# Designing an antibody Fv against DndE

The target was the DNA sulfur modification protein DndE from Halanaerobiales, possibly a single domain of it: MASRLKTTEKTMEILKDLEQKSNLRPNILARIAINLAIQNSISPDNNDINYDNKGLEFHRQTLFGDYEQLIKSMISQKLNKHLTEEEFFPEITKFYLEEGVKLLESEYNYANNFERFFKNLINK

The starting Fv, numbered sequentially along each chain, was: VH: EVQLVESGGGLVQPGGSLRLSCAASGYSISIFTMHWVRQAPGKGLEWVARVVPFEGGTSYNQKFKGRFTLSVDNSKNTAYLQMNSLRAEDTAVYYCARLALFWWGQGTLVTVSS VL: DIQMTQSPSSLSASVGDRVTITCRSSQSLSGSNGKGNLHWYQQKPGKAPKLLIYTADYLKSGVPSRFSGSGSGTDFTLTISSLQPEDFATYFCSQLAGGVDTFGQGTKVEIK

Computed backbone of the complex, before any changes:
Amino acid sequence: MASRLKTTEKTMEILKDLEQKSNLRPNILARIAINLAIQNSISPDNNDINYDNKGLEFHRQTLFGDYEQLIKSMISQKLNKHLTEEEFFPEITKFYLEEGVKLLESEYNYANNFERFFKNLINK
Amino acid sequence: EVQLVESGGGLVQPGGSLRLSCAASGYSISIFTMHWVRQAPGKGLEWVARVVPFEGGTSYNQKFKGRFTLSVDNSKNTAYLQMNSLRAEDTAVYYCARLALFWWGQGTLVTVSS
Amino acid sequence: DIQMTQSPSSLSASVGDRVTITCRSSQSLSGSNGKGNLHWYQQKPGKAPKLLIYTADYLKSGVPSRFSGSGSGTDFTLTISSLQPEDFATYFCSQLAGGVDTFGQGTKVEIK
């Protein structure tokens, strides 16, 4: 059973830049990114991208905090299937993290109130 | 499944008004940037307006100088484009799109002609 | 306002050809990496645009790997490594970072 996840090098660079600009820790930004990707109808079923593992390392508990079961349920509902532990972490989790960080970077340019934007995503 | 559906297009006379709707389903319209983009027949894409969530406000292409107003009704999960003082050059297909133009509706045709 | 200029405006190609389309911005695009929200779209007649590449070089999920993007600052490129029959379309770039959002004028890719 995997307990750790490494991001791509690019995602590490983005998370560090956003940390400096937002004062949010990378694990919080990662949770927001995962939620953003889930809400945007991104599906791993057609994904042929191979991710590197040269980036930031997250312990599973640090990444999810108390939200792991909620996130797993959200992904299961999105994909309309039950996820085994082996399917959920790290591969499907990394897919949503990597795609979500790209979306978060893209949306950053439009946010006038970055803290409120993230707060509303978390509180949903 | 996320969908954006435009409606409200049609034939209108010069100087007239029309309100376009963009009904969203599968997500809350209030949490992602939403755009209106138009395309005149045989022409390229032209940005019209956007709304940025969380008190980020609206922005408009200056070409339309106060004639067009973007608004959002969160209770209906719908965005609107109010178009006033319409001109022949406003004839176009109008698209709504979300999250920096990642997902587009199918468009609604507006024809401004006598 | 940032203007986006595509080149060429049209091209003719055969199935299997490598196709390259460029997009140049009038100013360096903002953002931490000089890419802004530089996106590439495909549009077929009577259809809405479809996103292919976002943030200059991120391939959208579900888009075939023959599509790729590159560039930063002012010069950006969309490449189709081996053109397929379904790839004959018009391609647009856009920049969505800051102020006014703008599109390139389009590049029509036609069968030779």

All structures and outcomes here are computational predictions, not experimental measurements.

## 1. Heavy-chain T33L and L99A

Per the model, binding after heavy-chain T33L and L99A fell sharply relative to the starting design. T33, in CDR-H1, had hydrogen-bonded to target E107 and rested against Y110, while L99, in CDR-H3, lay against target L103 and E107. The variant could not be placed reliably. Leucine lacks threonine's hydroxyl and alanine fills less space than leucine, so either change could have hurt.

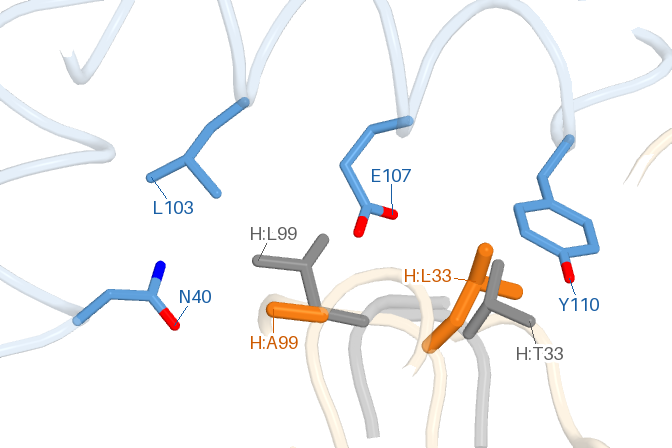
Heavy-chain T33L and L99A near target N40, L103, E107 and Y110, with old side chains gray, new ones orange and target residues blue. Dashes in these pictures mark polar contacts in a single prediction; the text goes by what most predictions agree on, which may be fewer bonds.

## 2. Heavy-chain V52I

With heavy-chain V52I, recognition of the target was predicted to improve, and this became the best design so far. In CDR-H2, valine had sat against target Y110. The larger isoleucine only grazed Y110, A111 and N112, and heavy-chain G56 lost its backbone hydrogen bond to target N112. These contacts did not explain the gain.

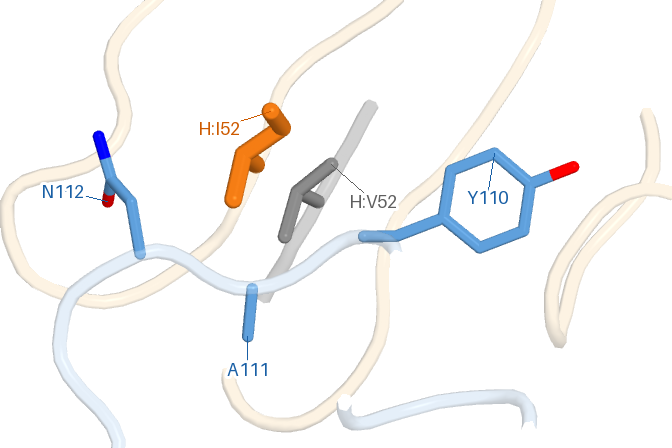
Heavy-chain V52I beside target Y110, A111 and N112.

## 3. Heavy-chain L99F and light-chain K35R

The variant with heavy-chain L99F and light-chain K35R was predicted to bind better, and both mutations were kept. Where leucine had reached target E107, phenylalanine also reached L36 and L103, hydrophobic partners suited to an aromatic ring. In CDR-L1, K35 had sat near the similarly charged target K10, whereas arginine made no stable contact. Fuller packing, reduced repulsion or both may have helped.

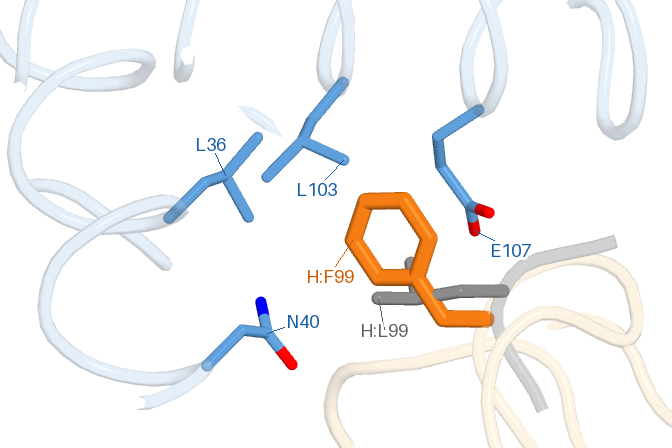
Heavy-chain L99F among target L36, N40, L103 and E107.

## 4. Heavy-chain F32L and light-chain Y58R

In the presence of heavy-chain F32L and light-chain Y58R, predicted binding was greatly diminished, and neither was kept. F32 had contacted target L36. Y58, in CDR-L2, had lain along target K10 and K102 and hydrogen-bonded to E105. No dependable binding pose emerged. Both aromatic rings were gone, and arginine may have been repelled by the lysines.

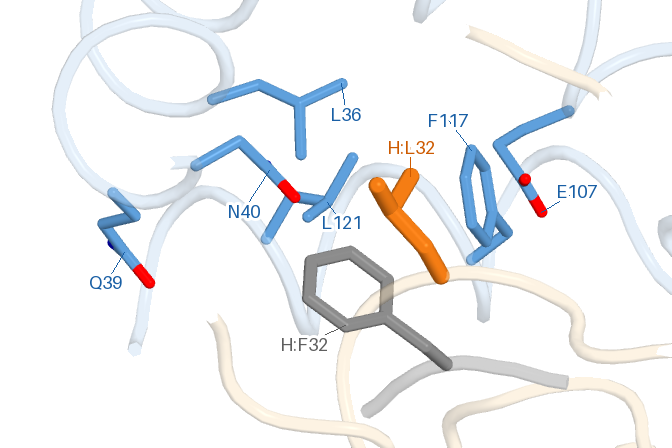
Heavy-chain F32L with target L36, Q39, N40, E107, F117 and L121.

## 5. Heavy-chain F99W, light-chain Y54L and T55N

Heavy-chain F99W with light-chain Y54L and T55N moved modelled binding steeply downward, and the variant was dropped. F99 had fitted against target L36, L103 and E107. Light-chain Y54, a framework residue, had leaned on target K102, and T55 had brushed S106. The new complex was too uncertain to interpret. Tryptophan may have been too bulky, or the tyrosine ring may have been missed.

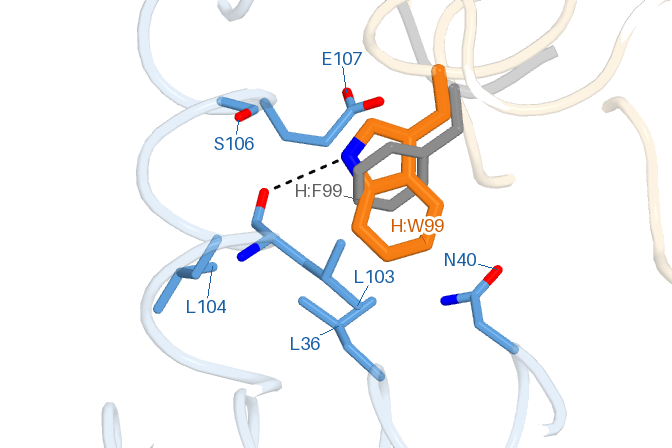
Heavy-chain F99W amid target L36, N40, L103, L104, S106 and E107.

## 6. Light-chain Y54T

With light-chain Y54T, recognition was predicted to deteriorate severely, so tyrosine stayed. Its ring had lain against target K102, but threonine only skimmed K102 and S106. Heavy-chain R50 and light-chain Y58 lost hydrogen bonds to target Y110 and E105, respectively, and new heavy-chain contacts with target N40 and E107 did not compensate. This lone mutation suggested that tyrosine's broad ring helped seat the Fv.

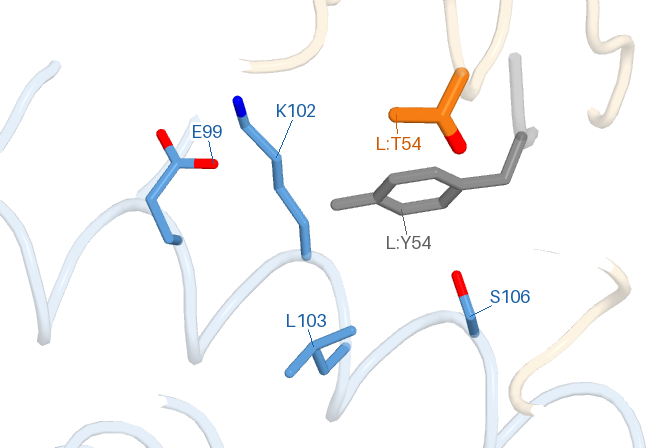
Light-chain Y54T facing target E99, K102, L103 and S106.

## 7. Heavy-chain P53M, light-chain N33G and N37L

The variant with heavy-chain P53M and light-chain N33G and N37L probably bound worse, by the model's estimate, and was set aside. Neither residue at heavy-chain 53 engaged the target steadily. In CDR-L1, faint contact at position 33 shifted from target E105 to D17 and K21, while L37 pressed more closely on target N109. Heavy-chain packing increased, but R50 lost its hydrogen bond to target Y110. No single cause stood out.

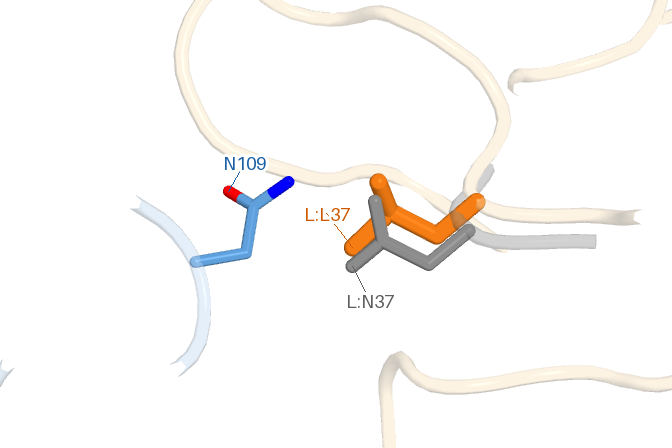
Light-chain N37L next to target N109.

## 8. Light-chain N33L and Y54N

With light-chain N33L and Y54N present, binding appeared diminished in the model, and both were discarded. L33 made only glancing contact with target E13, I14 and E105. Asparagine at 54, like threonine earlier, traded packing against target K102 for a light touch on K102 and S106. Losing the ring was a plausible cause, despite new hydrogen bonds elsewhere to target S106 and E107.

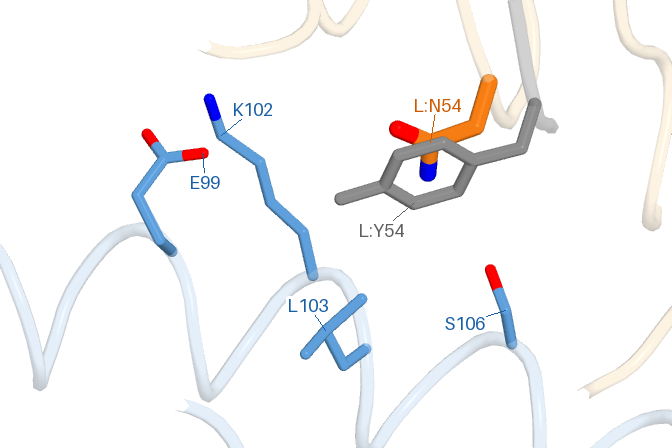
Light-chain Y54N opposite target E99, K102, L103 and S106.

## 9. Heavy-chain I31L and T33S

Per the model, binding after heavy-chain I31L and T33S moved upward, giving a new best design so far. Isoleucine had grazed target Q39, F117, L121 and K124, and leucine grazed only Q39 and F117. Serine preserved the contact with target Y110, against which heavy-chain I52 now settled. The smaller serine may have made room, though the mutations were not tested separately.

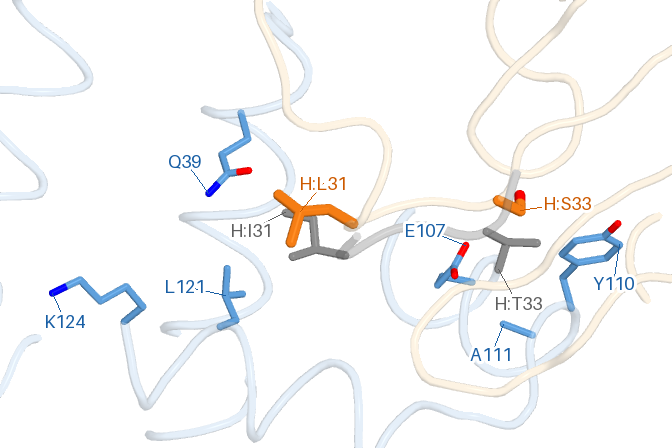
Heavy-chain I31L and T33S with target Q39, E107, Y110, A111, L121 and K124.

## 10. Heavy-chain F32I and light-chain Y58K

With heavy-chain F32I and light-chain Y58K, recognition was expected to deteriorate drastically, and neither was retained. F32 had nestled against target L36, N40 and F117, while Y58 spanned target K10, K102 and E105, hydrogen-bonding to the glutamate. The model found no trustworthy pose. As in variant 4, a smaller hydrophobe and a positive charge seemed poor substitutes for these rings, but their effects could not be separated.

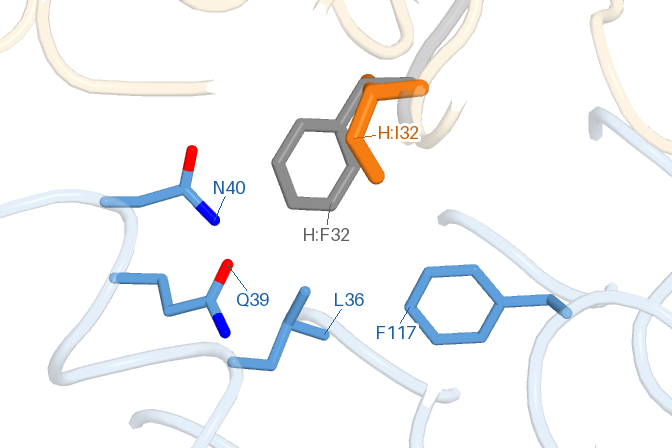
Heavy-chain F32I, overlaid on the earlier design's pose, with target L36, Q39, N40 and F117.

## 11. Heavy-chain L31I, light-chain N37Y and Y54R

The variant with heavy-chain L31I and light-chain N37Y and Y54R was predicted to bind far worse and was dropped. L31 had only brushed the target. N37, however, had hydrogen-bonded to the backbone and side chain of target S106 and contacted N109 and Y110, while Y54 covered target K102, L103 and S106. The variant's placement was unreliable. Tyrosine may have crowded the asparagine's polar site, and arginine would have brought positive charge near K102.

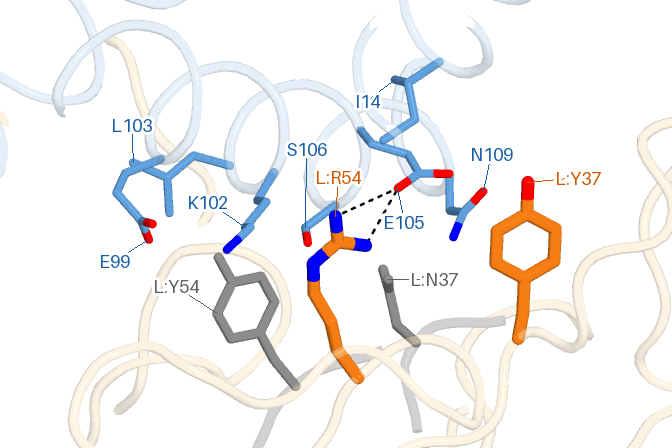
Light-chain Y54R and N37Y near target I14, E99, K102, L103, E105, S106 and N109.

## 12. Heavy-chain M34I, F54Y and G57S

In the presence of heavy-chain M34I, F54Y and G57S, computed binding was enhanced, and all three were carried forward. Positions 34 and 57 had no stable target contact before or after. In CDR-H2, tyrosine kept phenylalanine's packing against target R116, F117 and N120 and added a hydrogen bond to E107. Heavy-chain S30 and light-chain G36 gained backbone hydrogen bonds to target N120 and N109, respectively. The added hydroxyl offered a plausible explanation, though it was not tested alone.

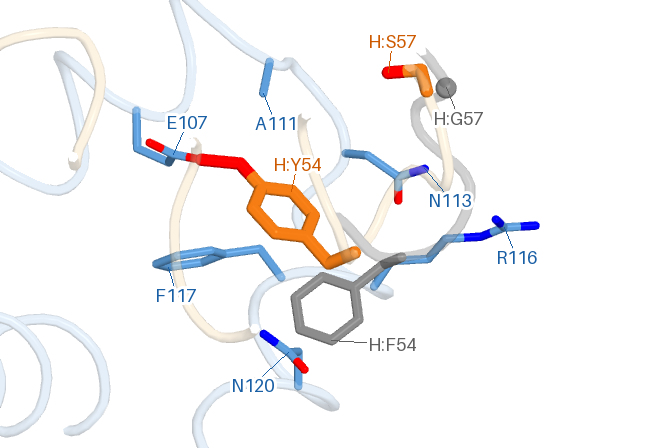
Heavy-chain F54Y and G57S with target E107, A111, N113, R116, F117 and N120.

## 13. Heavy-chain F32Y and light-chain D101S

Modelled binding after heavy-chain F32Y and light-chain D101S moved downward, so both were rejected. Tyrosine retained contact with target L36, N40, F117 and L121 and added hydrogen bonds to Q39 and N40. In CDR-L3, serine lost aspartate's faint contact with target Y110. The backbone bonds gained in variant 12 also disappeared, perhaps outweighing the new ones.

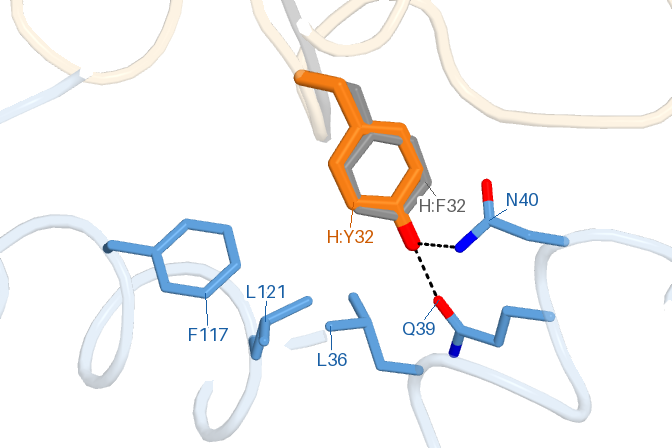
Heavy-chain F32Y among target L36, Q39, N40, F117 and L121.

## 14. Light-chain G31N and N37L

With light-chain G31N and N37L, recognition was predicted to deteriorate, and neither was adopted. G31 had grazed target N109, whereas N31 hydrogen-bonded to E105. L37 still lay against target N109 but lost asparagine's hydrogen bonds to S106 and N109, possibly the greater cost. Heavy-chain F32 also exchanged target N40 and F117 for E107, whose hydrogen bonding passed from heavy-chain Y54 to S33.

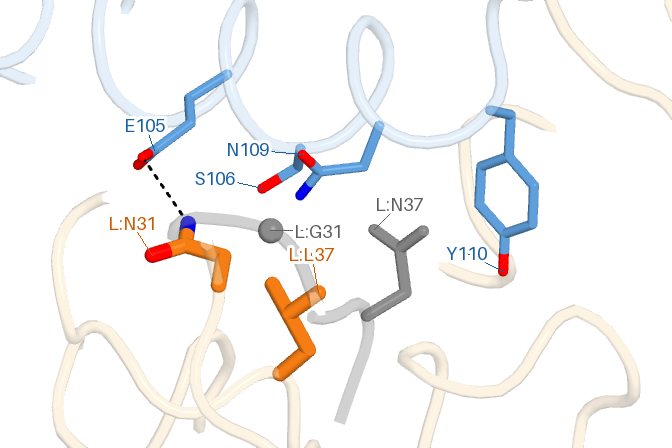
Light-chain N37L and G31N beside target E105, S106, N109 and Y110.

## 15. Light-chain G36D and G99N

The light-chain G36D and G99N variant probably bound worse, according to the model, and was not kept. Aspartate lost G36's backbone hydrogen bond to target N109, while position 99 remained out of steady contact. Light-chain S32 lost its bond to target E105, and heavy-chain F32 again left target N40 and F117. CDR-L1 may have needed glycine's conformational freedom.

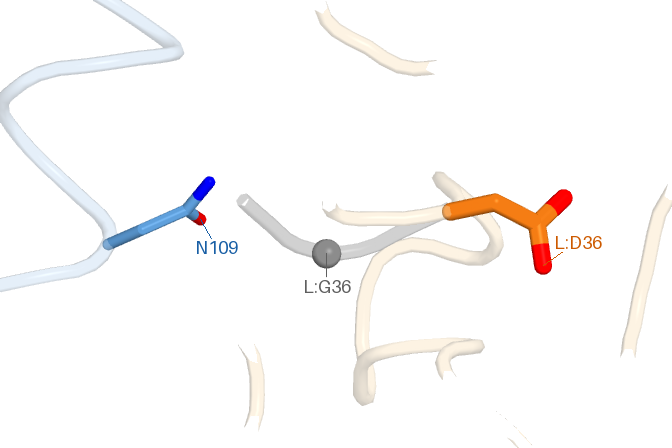
Light-chain G36D near target N109.

## What the predictions favored

Variant 12 was the best overall, with a confidently modelled interface and far better predicted binding than the start. It carried heavy-chain I31L, T33S, M34I, V52I, F54Y, G57S and L99F, plus light-chain K35R.

Its sequence was: VH: EVQLVESGGGLVQPGGSLRLSCAASGYSISLFSIHWVRQAPGKGLEWVARVIPYEGSTSYNQKFKGRFTLSVDNSKNTAYLQMNSLRAEDTAVYYCARFALFWWGQGTLVTVSS VL: DIQMTQSPSSLSASVGDRVTITCRSSQSLSGSNGRGNLHWYQQKPGKAPKLLIYTADYLKSGVPSRFSGSGSGTDFTLTISSLQPEDFATYFCSQLAGGVDTFGQGTKVEIK

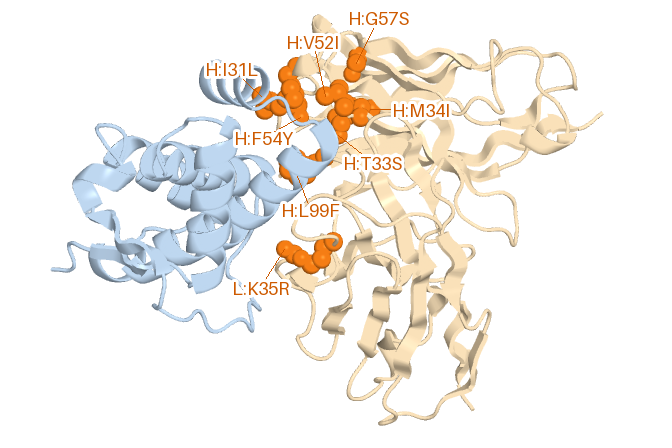
The final complex, with the target pale blue, the binder pale orange and side chains that differ from the start as orange spheres.

On the heavy chain, the predictions favored phenylalanine at 32 and 99, covering the hydrophobic target residues L36, L103, F117 and L121. They also favored isoleucine at 52 against target Y110, a small hydroxyl-bearing residue at 33, and tyrosine at 54, which combined packing with a hydrogen bond to target E107.

On the light chain, they favored tyrosines at 54 and 58 along target K102, with G36 and N37 supplying hydrogen bonds around target S106 and N109. R35 ultimately formed a salt bridge with target E105, although it sat near K10.

The predictions argued against removing these aromatic rings, adding positive charge at light-chain 54 or 58, or replacing light-chain N37 with a bulky or nonpolar residue. Only heavy-chain V52I and light-chain Y54T were tested alone, so the other preferences remained inferences from combined mutations.